Engineer: The target is a bacterial polymerase beta nucleotidyltransferase domain-containing protein: MRPPISNEVVDQEIGKAVDFLSHWPGVRRIWLFGSAAKGRRLDWRSDLDFAVEGMSSNERYRAWSELDERMRIPIDLVLLETADPAVRAEVLRWGKLLYEA

The starting design is a 70-residue minibinder: MSFEESLAEYRERAKPMVAELKARGVSDESINARLRSEARTLMASLKVRSDDEWRDNYRRAPKVLIALVV

Co-folded model of the target and the binder:
């Protein structure tokens, strides 16, 4: 069984991501979703799933790439506006709202 | 099969799929999402010796595949 990532490290990385994404032009809301939002302990093969509202769709890959380079835990970045309906429903129902402009 | 070989093989198979989707008018965003998802599936099939190696591969694979769209 793989050792978990400490909660302090996870919280630091979430904070880093919120700081980065909240300063990206147009971003109005940021959620954490997926395993971390459900309270599951993460290990060093986990990722952090973020959803944002307000980012232009043609900027998603640049924002993801730039943020991922700064992170100790790999991230996924979803735009709420273009997300698959099941993902959008998960974010809105089970996601943790981290930032609202 | 090595990570690099697996990724290169998948990239060649993905080229005609990307070309077809572009010809049909599928947005770059949708194509990128599919490639990212498929890169994650590729990573799940690879045998690695350490968490560091896994994270390294997990980060690199999507970036290589997204280049097919740009």

Which site are we looking at?

Analyst: On the target, it spans helical residues R60, Y61, W64, S65, D68 and E69, strand residues I75 to L77 and L79, and loop residues including W44 to D47, M71, P74 and T82 to D84. Every structure and outcome here is computed, and none is measured.

Engineer: What does R59K do, in the binder's third helix?

Analyst: The starting design has no reliable placement on the target, so R59 has no known partner. The mutant ranks lower. It is also unplaced, leaving no contacts to explain the drop.

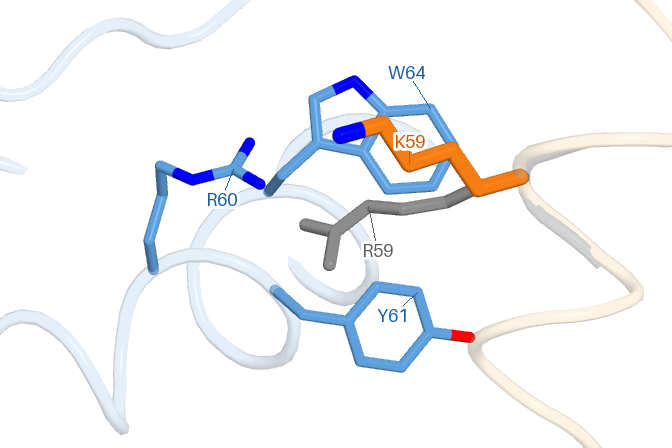
R59K near target R60, Y61 and W64, with the old binder overlaid on the new pose, the old side chain gray, the new one orange and target residues blue. Each close-up shows one of several predicted models, with close polar atoms joined by dashes; only those that persist from model to model count as bonds in the text.

Engineer: And D51E+R59K, both in that helix?

Analyst: Neither original residue has a contact we can trust. This design ranks lower too. Both mutations preserve charge, and the binding mode remains uncertain, so we keep the starting design.

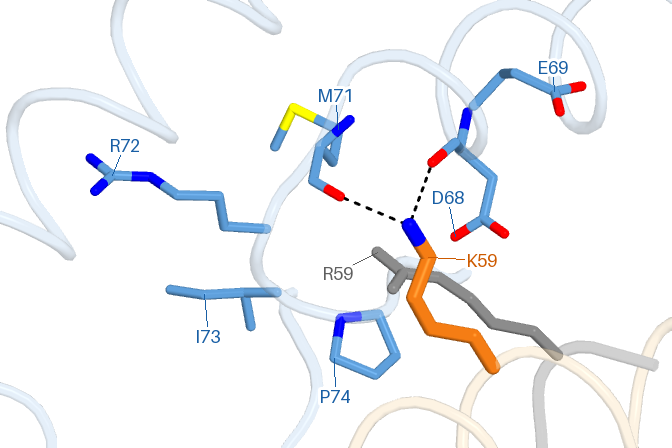
R59K with target D68, E69 and M71 to P74.

Engineer: What about E29D+I66F, in the second and third helices?

Analyst: Again, the old residues have no established partners. The pair ranks higher and becomes the best design so far. A defined pose appears: binder D29 forms a salt bridge with target R60 and a hydrogen bond to T82, while binder F66 lies against target Y61 and W64. Charge pairing and aromatic contact could both help, but we cannot separate their effects.

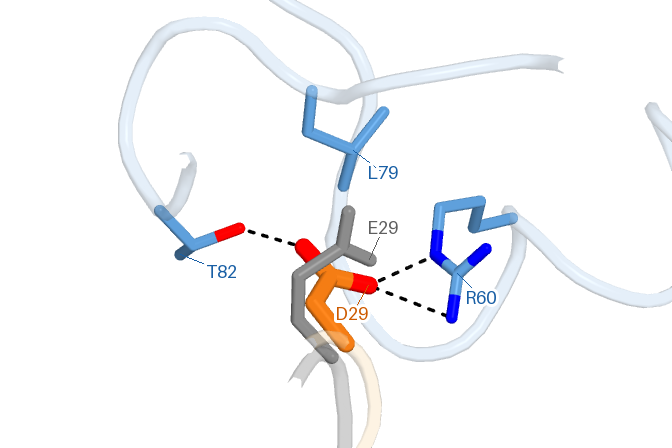
E29D with target R60, L79 and T82, the old binder overlaid on the new pose.

Engineer: Binder P62, in the third helix, rests against target W64. How does P62A fare?

Analyst: It ranks far higher, and we carry it forward. Alanine still touches W64. Binder A67 now reaches target Y61, and binder R40 bonds to the target's R45 backbone, though binder Y58 and R59 each lose a contact. Proline lacks the backbone NH that a helix uses for hydrogen bonding, so alanine probably lets this helix sit better.

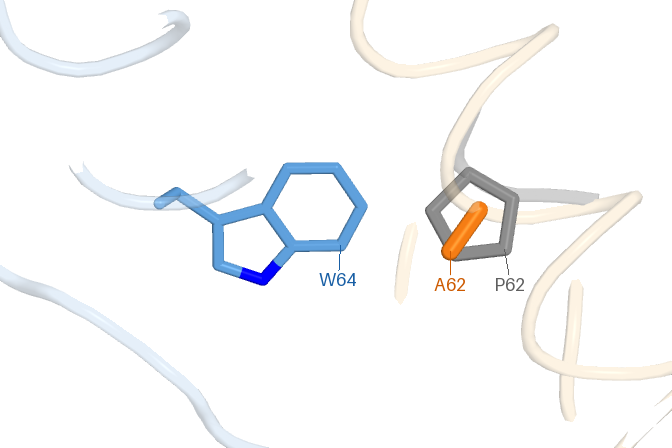
P62A beside target W64.

Engineer: What happens with F66V, where the ring touches target Y61 and W64?

Analyst: The ranking is about level, so F66 stays. Valine reaches only Y61, and binder R55 loses a hydrogen bond to the target's W44 backbone. Apparently a smaller hydrophobic side chain suffices here.

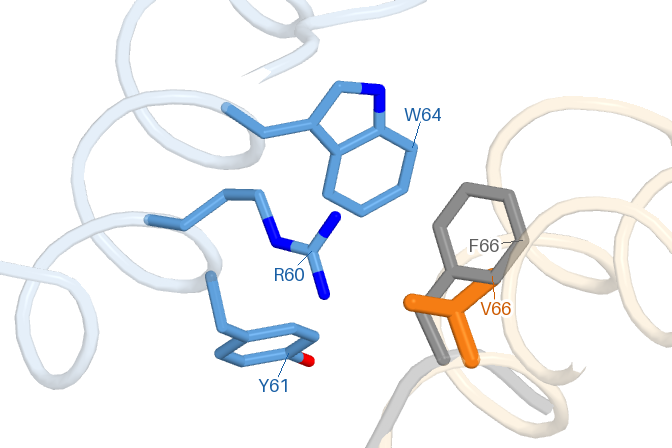
F66V with target R60, Y61 and W64.

Engineer: In the binder's second helix, R40 pairs with target D47 and bonds to the R45 backbone. What does R40K give?

Analyst: A design that ranks lower. Lysine keeps the salt bridge but loses the backbone hydrogen bond. Arginine's broad guanidinium group seems better able to serve both partners.

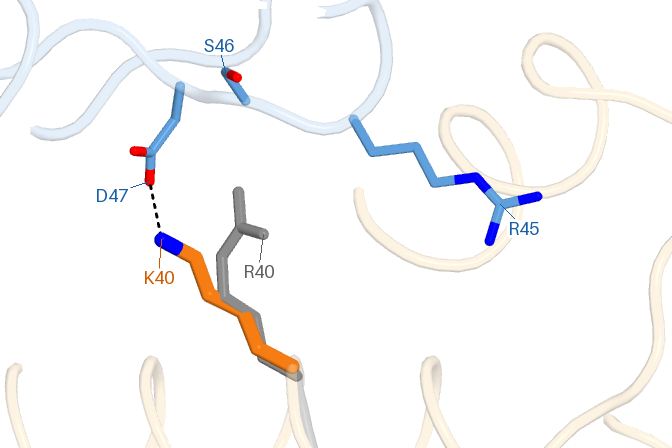
R40K with target R45, S46 and D47.

Engineer: And K63E in the third helix?

Analyst: Binder K63 forms a salt bridge with target E69, hydrogen-bonds to S65, leans on W64 and bonds through its own backbone to Y61. With glutamate, the design ranks far lower. Only the backbone bond survives, probably because a negative side chain is unwelcome near E69.

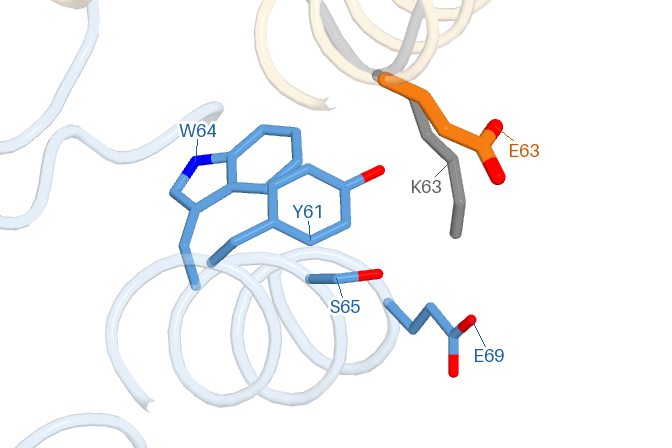
K63E with target Y61, W64, S65 and E69.

Engineer: How about F66M+A67L? Both old residues touch target Y61, and F66 also meets W64.

Analyst: It ranks about the same and is not adopted. Methionine covers target R60, Y61 and W64, and leucine stays on Y61. Elsewhere some hydrogen bonds form and others break. This patch appears to accept several hydrophobic shapes, with no clear reward for extra contact.

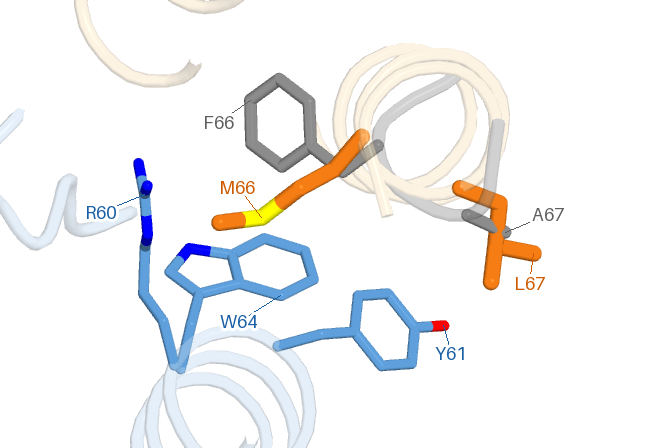
F66M+A67L with target R60, Y61 and W64.

Engineer: What if the combination is Y58E+A67L?

Analyst: Binder Y58, also in the third helix, sits against target P74, and A67 against Y61. This one ranks far lower. Both contacts persist, but E58 brings negative charge close to target D68, and contacts shift elsewhere. Since L67 was tolerated alongside M66, repulsion at 58 is the likelier cause, though it is not tested alone.

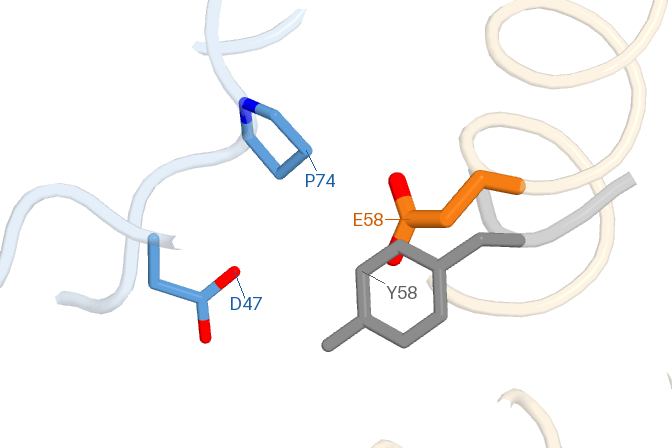
Y58E with target D47 and P74.

Engineer: Back in the second helix, what does R36Y do?

Analyst: Binder R36 makes salt bridges with target D47 and D76 and a hydrogen bond to the I75 backbone. Replacing it ranks the design far lower. Tyrosine only grazes I75 and D76, and a neutral ring presumably cannot satisfy this acidic patch.

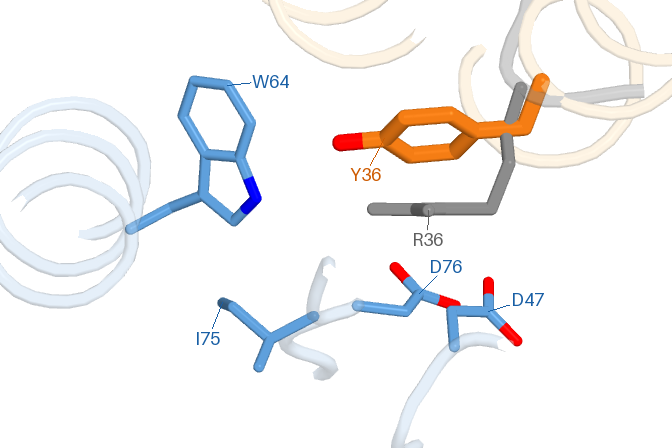
R36Y with target D47, W64, I75 and D76.

Engineer: Binder D51 lies against target W44 and pairs with R45. What about D51T?

Analyst: The mutant ranks far lower. Threonine still touches W44, as binder W54 now does, but the salt bridge goes, along with hydrogen bonds from binder D29, R55 and K63. That suggests the negative charge helps hold the wider interface in position.

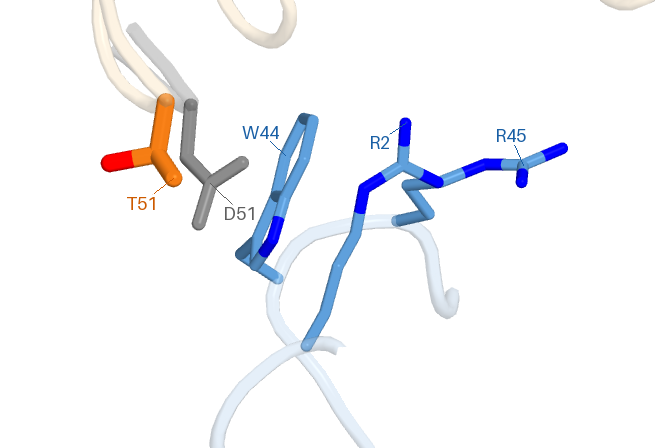
D51T with target R2, W44 and R45.

Engineer: What does R59K do on the best design so far?

Analyst: Here binder R59 lies along target D68, forms a salt bridge with it and bonds to the M71 backbone. The design ranks higher, so K59 is kept. Lysine trades the salt bridge for a hydrogen bond to the D68 backbone and retains the M71 bond, while binder D29 switches from target T82 to the D84 backbone. Its compact charged tip may suit those carbonyls. The same mutation hurt the unplaced starting design, so any benefit seems to depend on the surrounding interface.

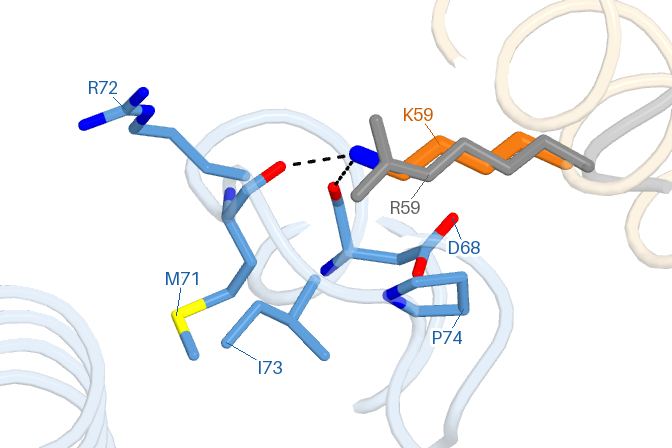
R59K with target D68 and M71 to P74.

Engineer: And K59E, given those bonds to the target's D68 and M71 backbone?

Analyst: It ranks far lower, and the binder no longer has a dependable pose. Glutamate cannot donate those hydrogen bonds and would probably repel D68.

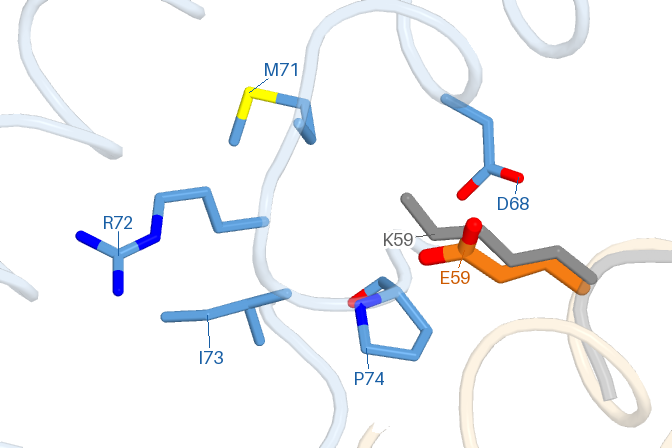
K59E with target D68 and M71 to P74, the variant overlaid on the earlier design's pose.

Engineer: How does K59L compare, replacing that same lysine?

Analyst: Leucine also ranks far lower, with the placement uncertain. It adds no negative charge, so repulsion alone cannot explain both results. The position seems to need a positive hydrogen-bond donor.

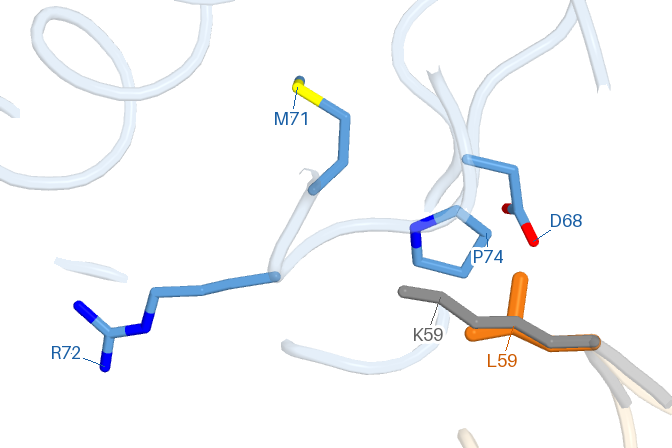
K59L with target D68, M71, R72 and P74.

Engineer: What about S27R+A62P?

Analyst: Binder S27, in a loop, hydrogen-bonds to target D84, and A62 touches W64. Together the mutations rank far lower, leaving no credible pose. Restoring proline plausibly disturbs the helix, but an earlier design held a pose with P62, so the bulky arginine may contribute as well.

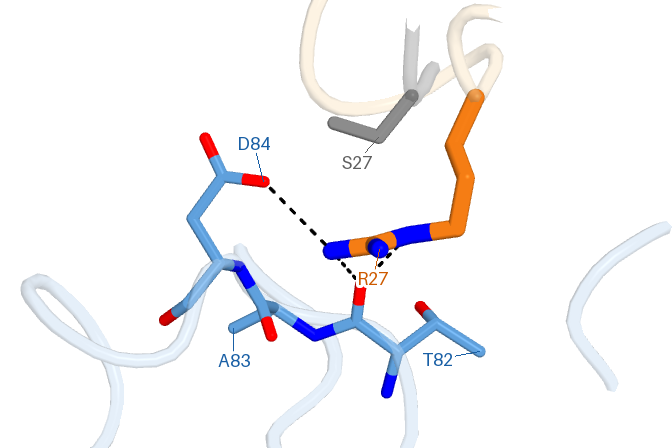
S27R with target T82, A83 and D84.

Engineer: And M1P, at the binder's N-terminus?

Analyst: M1 has no lasting contact with the target. The design ranks higher, and proline is carried forward, although it makes no steady contact either. Binder D28 gains a backbone bond to target R60, and D29 returns from D84 to T82. Binder R55 leaves target P74, and K63 leaves W64. Any effect looks indirect, and these shifts do not clearly explain it.

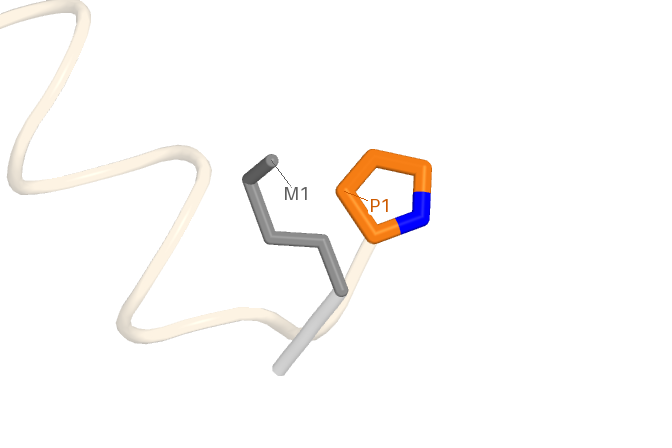
M1P, with no target residue close enough to be drawn.

Engineer: What does R40W do, where arginine holds target D47 and the R45 backbone?

Analyst: Tryptophan ranks lower. It just brushes those residues, although binder R55 and K63 regain their contacts with target P74 and W64. As with lysine, the loss of arginine's two-way polar grip is the likely cost.

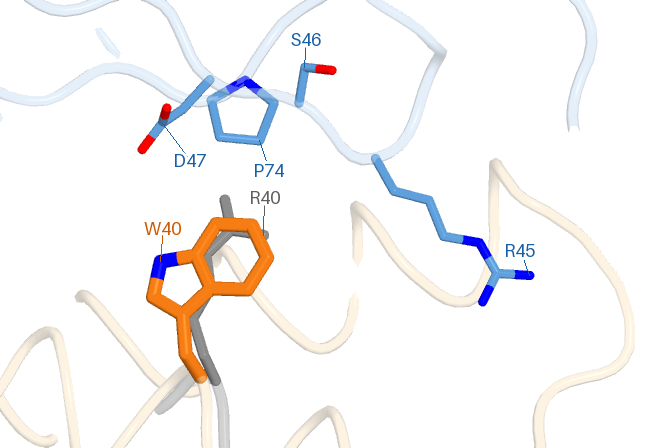
R40W with target R45, S46, D47 and P74.

Engineer: Which design comes out best overall?

Analyst: The one carrying M1P+E29D+R59K+P62A+I66F, which ranks far higher than the start and has a confidently predicted interface: PSFEESLAEYRERAKPMVAELKARGVSDDSINARLRSEARTLMASLKVRSDDEWRDNYKRAAKVLFALVV

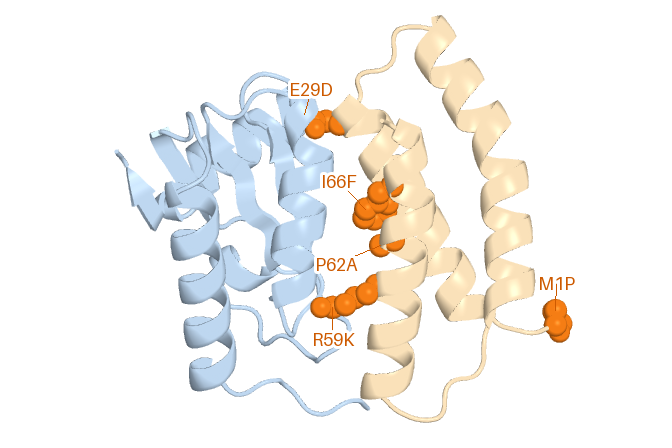
The final complex, with the target pale blue, the binder pale orange and side chains that differ from the start as orange spheres.

Engineer: So what does this target want from a binder?

Analyst: The predictions favor positive side chains facing its acidic residues and exposed backbone. That means binder R36 at target D76 and I75, R40 at D47 and R45, K59 at D68 and M71, and K63 at E69. They also favor binder D51 opposite target R45. Binder D29 pairs with target R60, though its contribution is never isolated.

For nonpolar contact, they favor alanine at binder 62 against target W64, and hydrophobic residues at 66 and 67 against Y61, where size seems flexible. Binder Y58 covers target P74. They argue against proline at 62, negative charge at 59, 63 and probably 58, and neutral replacements for the charges at 36, 40, 51 and 59.